# A minibinder for an archease domain, edit by edit

The starting design was a helical minibinder of 79 residues that laid its first and third helices against an archease domain-containing protein from Thermoanaerobaculum.

Target: MGAVRFRQLPHTADVRLAVYGQNEEELMRHLALGIGHLVLGRTPQGPPKSSHHFPLPQDDLAARLVRVGNEVVFWLFAKGQVTVDVRLEGQDAELHLRPLSPRSTPHFEIKAVTFHALRPQARGKGGLAAVLTLDL

Starting design: MTPKQRERRAKFDQSMADRIEFAEESGLDPEKIREIRERGLEEVANAPERSVNTIILEAQQELWRAVREVKARRAAAAQ

Computed backbone of the complex, before any changes:
Amino acid sequence: MGAVRFRQLPHTADVRLAVYGQNEEELMRHLALGIGHLVLGRTPQGPPKSSHHFPLPQDDLAARLVRVGNEVVFWLFAKGQVTVDVRLEGQDAELHLRPLSPRSTPHFEIKAVTFHALRPQARGKGGLAAVLTLDL
Amino acid sequence: MTPKQRERRAKFDQSMADRIEFAEESGLDPEKIREIRERGLEEVANAPERSVNTIILEAQQELWRAVREVKARRAAAAQ
């Protein structure tokens, strides 16, 4: 075995995901579908098989986005459940879920949806936009 | 403990509940789970308001990393 000539050092990369919606529910739904699309290479779809209900923080939209995003990531990577829809009911959110196919393997893992540079924008009657930074 | 601190601790526990349950099911050391939970509860109770959601996120991530390490060790040991 010869002398070492080079080696790849560990690298953590961030990914930015822009999401848009005409209201908060649509924004959360598109966040969830965007996470799935990034990880699986196609947008999640199909009838839900189960659901998960959880309270959202009453803080600002950024806190709610991060809460939903991290719940989507947890259910995907810990529970093997893909989010195909998000519904909002008062102070709560509901993820609509399908099992990840046994033949599907995420292309990579998302460790967290972060607060980094997160400034959701209300665009008058043009809806809502946000750019989320995802830790890989 | 003030009412604000009590509210923050309740928020922390609610946000962590499913993750703690998963950690328990995954066989993570109960003392490690307790350590992460107790530290997070103290931190949210005493933090500036702007830091509360970040502290919760960091606690979730710490617990998740610990679970992934346990699962990785078990997979390696099964080979």
């Amino acid at each position: 075995m010869g002398a070492v000539r080079f080696r790849q050092l560990p690298h953590t990369a961030d990914v930015r995901l822009a999401v848009y919606g005409q209201n908060e529910e649509e924004l959360m739904r598109h966040l969830a579908l965007g996470i799935g699309h990034l990880v699986l290479g196609r947008t999640p779809q199909g009838p839900p098989k189960s659901s998960h209900h959880f309270p959202l923080p009453q803080d600002d939209l950024a806190a709610r986005l991060v809460r939903v995003g991290n719940e989507v990531v947890f259910w995907l990577f810990a529970k093997g459940q893909v989010t195909v829809d998000v519904r909002l009911e008062g102070q709560d959110a509901e993820l609509h879920l399908r099992p990840l196919s046994p033949r599907s393997t995420p292309h990579f893992e998302i460790k967290a949806v972060t607060f980094h540079a997160l400034r959701p924008q209300a665009r008058g009657k043009g809806g809502l936009a946000a750019v989320l930074t995802l830790d890989l | 403990m003030t009412p604000k601190q009590r509210e923050r601790r309740a928020k922390f526990d609610q946000s962590m509940a499913d993750r703690i349950e998963f950690a328990e099911e995954s066989g993570l050391d109960p003392e490690k789970i307790r350590e992460i939970r107790e530290r997070g509860l103290e931190e949210v109770a005493n933090a500036p308001e702007r830091s509360v959601n970040t502290i919760i996120l960091e606690a979730q991530q710490e617990l998740w990393r610990a679970v992934r390490e346990v699962k990785a060790r078990r997979a390696a040991a099964a080979q």

All structures and binding effects here were computed, not measured, and may be mistaken.

On binder helix 1, R19 paired with target E71 and leaned on target F74, F22 covered target F74 and A78, and K11 and E25 formed salt bridges with target D59 and K79, respectively. On binder helix 3, N53 and L57 met target F115, W64 lay across target F74, F77 and A78, and R68 reached target E109. Each step began from the best design so far, and only improvements were carried forward.

## The charged contacts of helices 1 and 3

The first step, R68T on binder helix 3, gave a variant predicted to associate with the target about as readily as the starting design. The arginine had formed a salt bridge with E109 in a target loop, whereas the short threonine found no lasting partner. The bridge apparently added little in this setting, as can happen when water competes for both charges. R68 was retained.

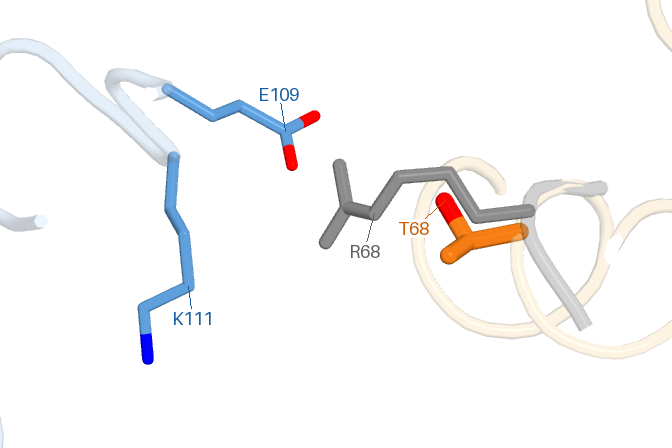
Binder edit R68T beside target E109 and K111, with the old side chain gray, the new one orange and the target's residues blue. Each close-up shows one of several predicted models, with close polar atoms joined by dashes; a bond that most other predictions lack is treated as absent in the text.

Next came R19H on helix 1, which left predicted affinity far lower. Although it sat near the like charge of target R67, the arginine had paired with target E71, hydrogen bonded to the backbone of target N70 and rested against target F74. Histidine, shorter and usually neutral, kept only the F74 contact. Losing the polar links was the likely cost.

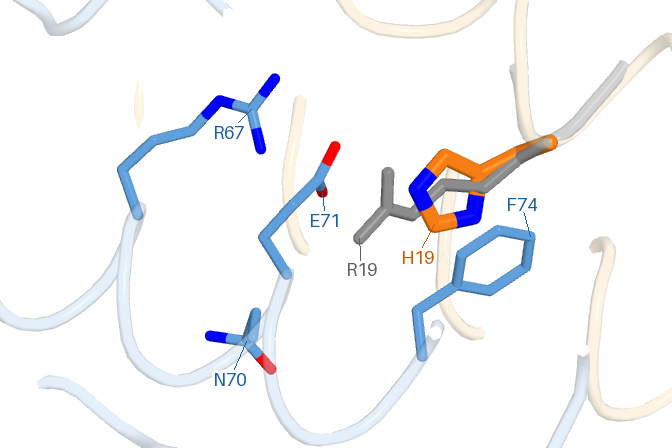
Binder edit R19H with target R67, N70, E71 and F74.

With E25Y, further along helix 1, computed binding fell far below that of the starting design. The glutamate's salt bridge to target K79 disappeared, and the tyrosine made no stable contact in exchange. Binder R68 also ended up near target K111, another positive charge. The large neutral ring seemed a poor substitute for an acid facing a lysine.

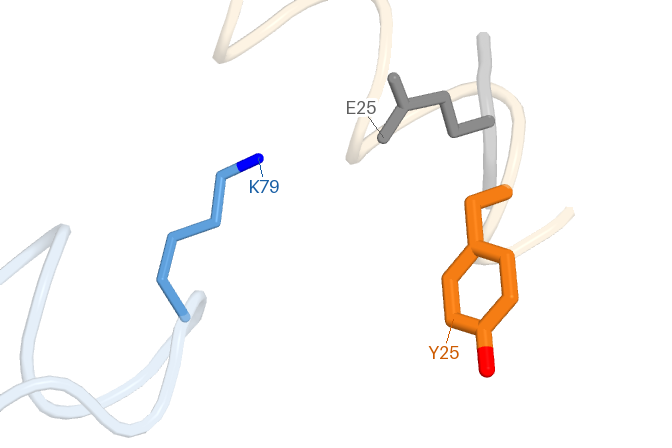
Binder edit E25Y with target K79.

When R19G on helix 1 and L57V on helix 3 were applied together, contact with the target was expected to weaken greatly. The arginine had engaged target N70, E71 and F74, and the leucine had touched target F115. The variant could not be placed reliably on the target, so its contacts were unknown. Glycine removes the side chain and tends to loosen a helix, while valine has less reach than leucine; either or both could have mattered.

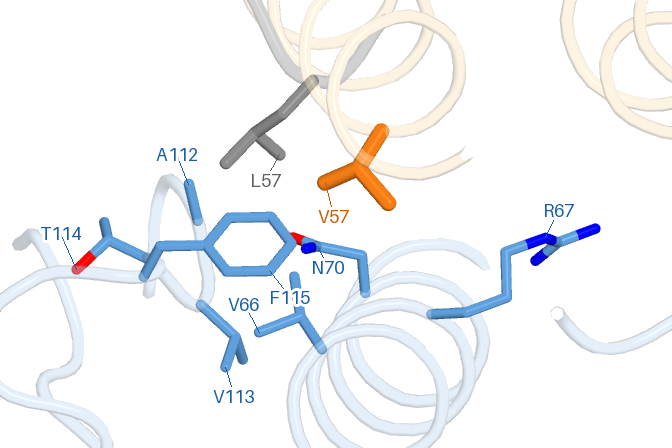
Binder edit L57V among target V66, R67, N70 and A112 through F115.

Another pair, R19K on helix 1 and N53E on helix 3, left the modelled interaction essentially alone. Lysine preserved the salt bridge to target E71 and the packing against target F74, though not the backbone bond to target N70. At binder position 53, glutamate gave up target D59 and F115 for target P57, and binder S15 gained a hydrogen bond to target R67. Lysine plausibly did much of the arginine's job, although the two edits might have offset each other. Neither was carried forward.

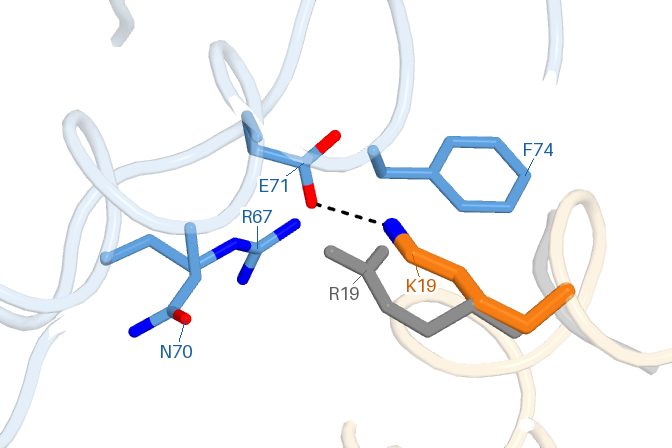
Binder edit R19K with target R67, N70, E71 and F74.

The E25A variant was predicted to associate less readily than the best design so far, still the starting one. Alanine suits a helix, but it could not replace the salt bridge to target K79 and held no target residue consistently. Since both a small and a large neutral side chain had now done worse here, the missing charge was the likely common cause.

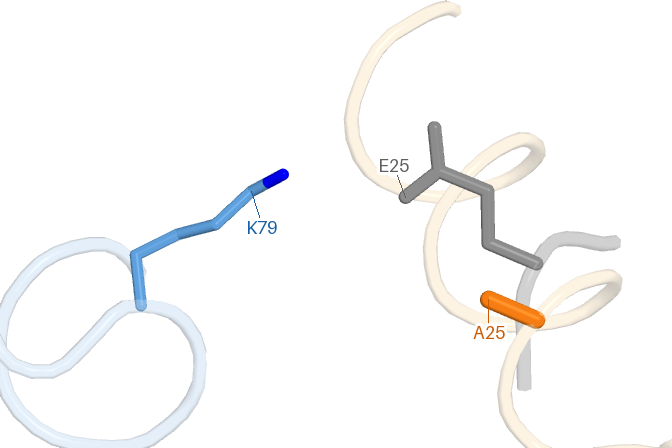
Binder edit E25A with target K79.

## Helix 3 against target A112 and F115

Q61M seemed to leave predicted affinity about where it was. The binder's glutamine had rested on A112 in a target strand, and methionine did the same. These side chains have similar reach, which suggested that the contact depended more on shape than on the amide group. Q61 stayed.

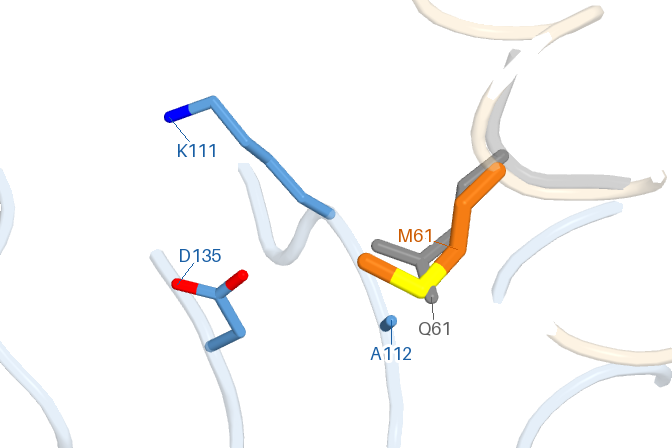
Binder edit Q61M with target K111, A112 and D135.

With N53R and T54V together on the binder, computed binding dropped steeply. Position 53 exchanged a hydrogen bond to target D59 for a salt bridge to target D60 while staying against target F115. Position 54 only grazed F115, as either threonine or valine. These contacts did not explain the drop, and neither edit could be blamed alone, but a new salt bridge was evidently no guarantee of a better design.

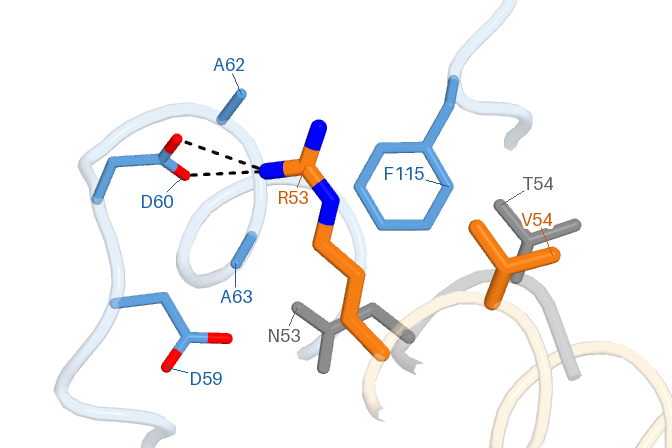
Binder edits N53R and T54V with target D59, D60, A62, A63 and F115.

When T54S was applied by itself, the binder's hold on the target was predicted to strengthen. Serine, like the threonine before it, merely brushed target F115, so the contacts offered no explanation. One possibility is that removing threonine's branch next to the backbone let helix 3 settle more comfortably. T54S was carried forward in the new best design so far.

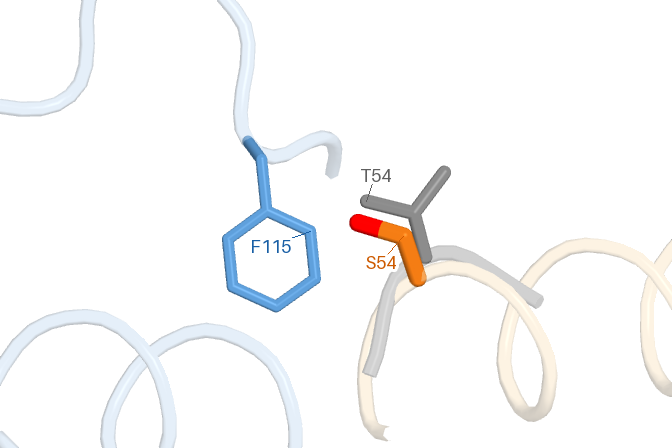
Binder edit T54S with target F115.

## Around target P57, R67 and E71

The next step, R19Y on helix 1, greatly weakened the modelled interaction. Tyrosine stayed against target F74 but replaced neither the salt bridge to target E71 nor the bond to the backbone of target N70. Elsewhere, binder K11 lost its bridge to target D59, and binder N53 shifted from target F115 to target P57. As with histidine, a ring on F74 seemed insufficient without a polar link to E71.

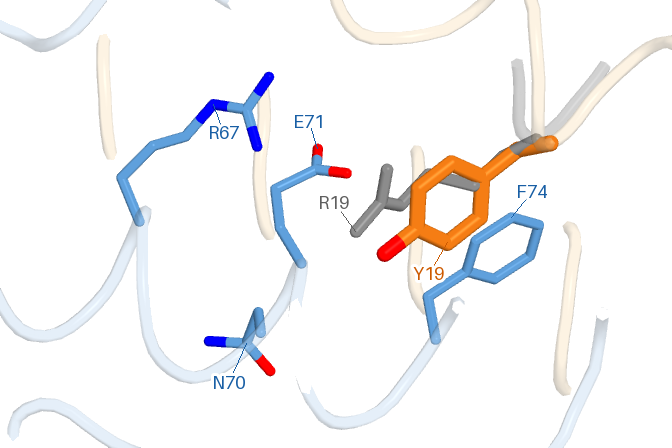
Binder edit R19Y with target R67, N70, E71 and F74.

The N53M variant, edited on helix 3, was expected to associate far less readily than the best design so far. Asparagine had hydrogen bonded to target D59 and touched target F115; methionine lay against target P57 and R67 instead. Binder L57 also met R67, but helix 1 lost its links from K11 to target D59, R19 to the target N70 backbone and E25 to target K79. The new packing may have shifted the binder at the expense of its other contacts.

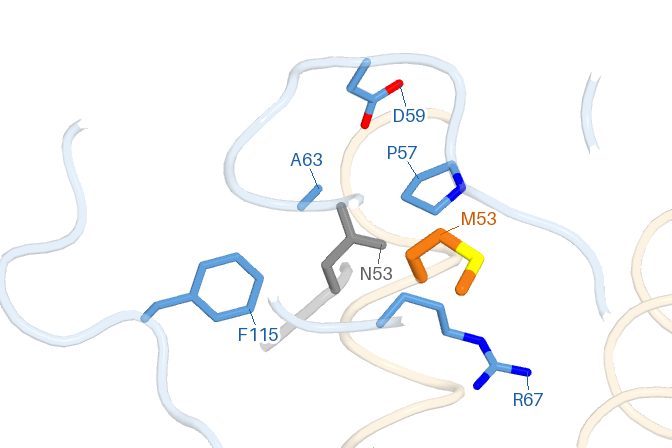
Binder edit N53M with target P57, D59, A63, R67 and F115.

D18P on helix 1 and N53F on helix 3, made together, left predicted affinity higher. The aspartate had hydrogen bonded to target H52 but sat near the like charge of target E71; proline instead nestled against target F74 and W75. Phenylalanine gave up the bond to target D59, kept target F115 and spread across target P57, A63, V66 and R67.

The surroundings changed too. Binder S15 bonded to target R67, and binder L57 and Q61 engaged target N70, while binder R19 lost its bond to that residue's backbone. Target D59 lost both its bridge to binder K11 and its unfavorable closeness to binder E49. Broader nonpolar packing and less repulsion probably outweighed the losses, even though proline often strains a helix. Both edits were carried forward, and the credit could not be divided between them.

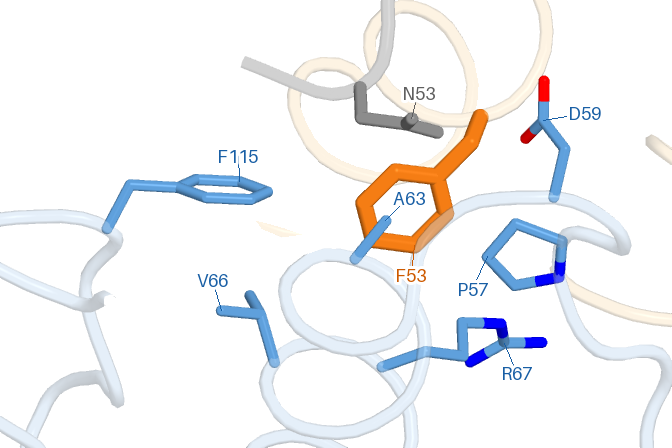
Binder edit N53F with target P57, D59, A63, V66, R67 and F115.

## Helix 3 against target E109 and F77

With R68Q on the binder, computed binding went down against the best design so far. In this design the arginine both paired with target E109 and lay along target K111, and glutamine kept neither contact. Binder Q61 also lost its bond to target N70, and binder W64 slipped off target V73 and F77. Threonine had been tolerated here in the starting design, so the arginine may have grown more important as the interface changed, though the two replacements also differed. R68 stayed.

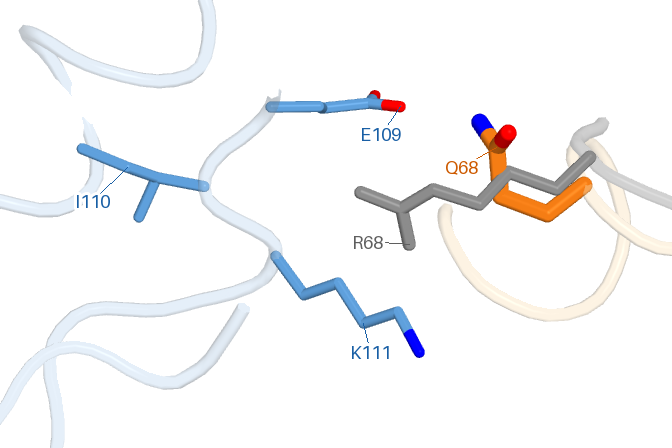
Binder edit R68Q with target E109, I110 and K111.

When W64L was applied, binding was expected to persist at about the same strength. Tryptophan had spanned V73, F74, F77 and A78 on the target helix, whereas leucine touched only F74. Meanwhile binder L57 picked up target F115. That gain may have compensated, or a smaller nonpolar side chain on F74 may have been enough. The design kept W64.

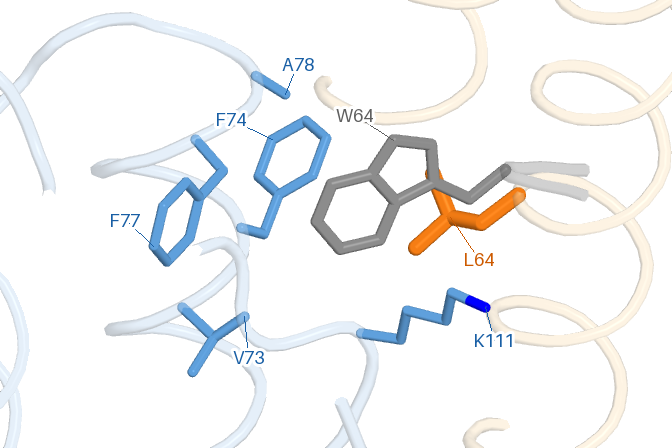
Binder edit W64L with target V73, F74, F77, A78 and K111.

## Helix 1 against target E71 and K79

R19Y, now made in the binder carrying P18, F53 and S54, strengthened the modelled interaction. The arginine had paired with target E71 while sitting near positively charged target R67. Tyrosine removed that repulsion, kept the packing on target F74 and this time hydrogen bonded to E71. Binder Q60 gained hydrogen bonds to target R67 and E71, although the links from binder E25 to target K79 and binder Q61 to target N70 were lost.

The same edit had fared far worse earlier, when its hydroxyl made no bond to E71. The intervening D18P and N53F pair had presumably changed how the ring was presented to the target. Y19 was carried forward.

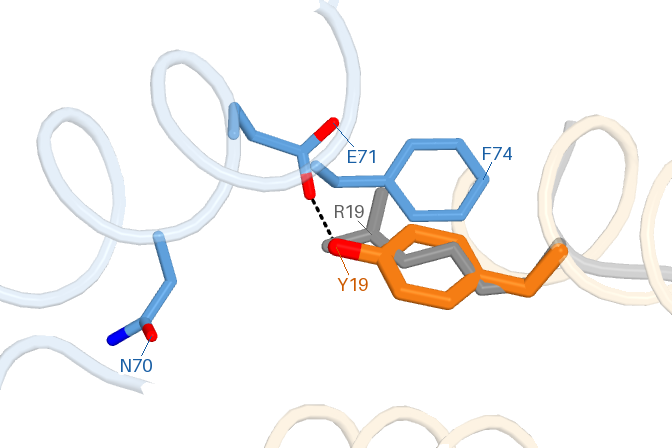
Binder edit R19Y with target N70, E71 and F74.

The E21D variant was predicted to associate about as readily as the best design so far. Binder E21 had been supplying the salt bridge to target K79, and the shorter aspartate made no lasting contact. Binder E25, a helical turn away, took the bridge back, which probably cushioned the loss. The edit was not kept.

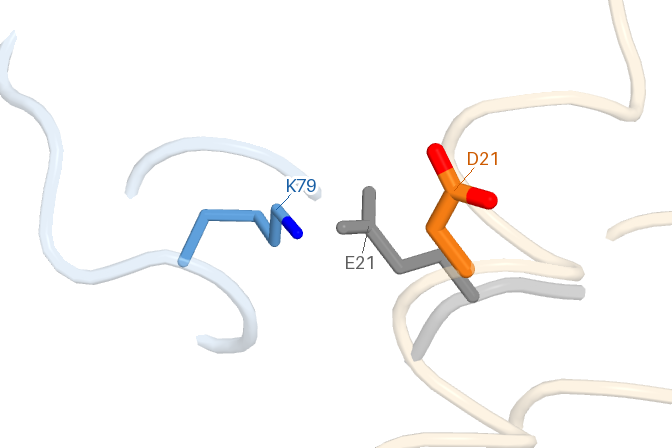
Binder edit E21D with target K79.

E21K, a charge reversal at the same position, seemed to leave computed affinity about where it was. The lysine only skimmed target K79, and binder E25 again formed the bridge that E21 had given up. The two glutamates thus appeared able to cover for each other in this design. E21 remained.

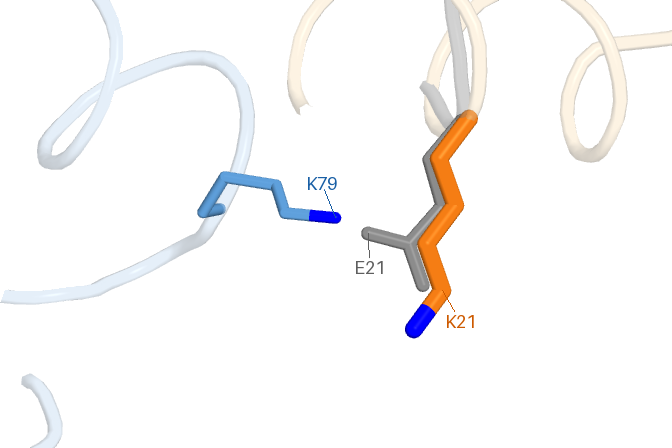
Binder edit E21K with target K79.

With Y19L on the binder, predicted binding fell far below that of the best design so far. Tyrosine had combined a hydrogen bond to target E71 with packing on target F74. No dependable bound arrangement emerged for the leucine variant, so its contacts could not be read. Leucine has no polar group to offer E71, which was a plausible cause, and Y19 was retained.

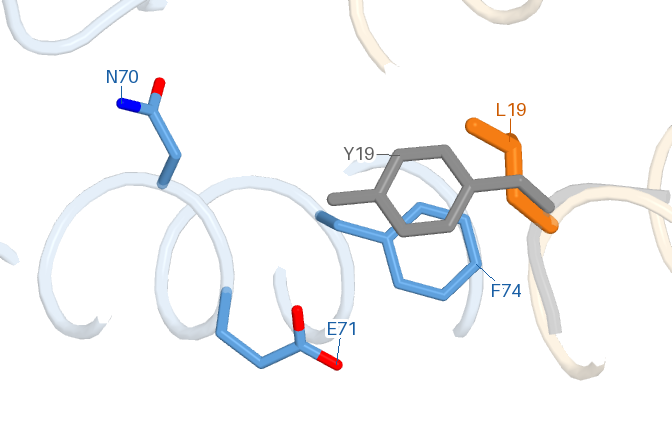
Binder edit Y19L with target N70, E71 and F74.

## The interface as a whole

The best design overall carried D18P, R19Y, N53F and T54S. It was predicted to bind far better than the starting design, and its interface was modelled with confidence.

Best design: MTPKQRERRAKFDQSMAPYIEFAEESGLDPEKIREIRERGLEEVANAPERSVFSIILEAQQELWRAVREVKARRAAAAQ

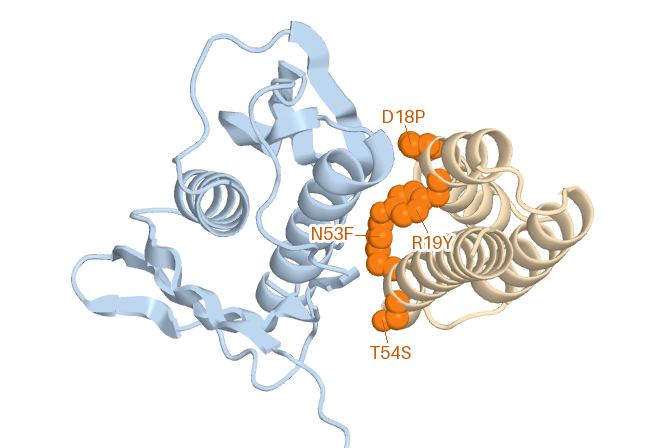
The whole final complex, with the target pale blue, the binder pale orange and the side chains that differ from the start as orange spheres.

The predictions favored a binder that covered the nonpolar face of the target helix around F74 while satisfying the polar groups beside it. Binder position 19 needed a side chain that both lay on target F74 and bonded to target E71. Arginine and lysine managed this, and tyrosine improved on arginine once P18 and F53 were present. Around it, binder P18, F22 and W64 supplied nonpolar cover, with leucine tolerated at 64, while binder S15 and Q60 added hydrogen bonds.

On helix 3, the predictions favored phenylalanine at 53, introduced alongside proline at 18 and finally seated against target P55, L56, P57 and R67. They also favored serine at 54, for reasons the contacts did not reveal, and arginine at 68 facing target E109 and K111. On helix 1, they favored a glutamate within reach of target K79, at either 21 or 25.

They disfavored side chains at binder position 19 that left target E71 without that partner, methionine alone at 53, and removing the acid facing target K79 when no other took over. Because one edit could have opposite predicted effects in two designs, each preference was best read together with the neighbors it had been tested beside.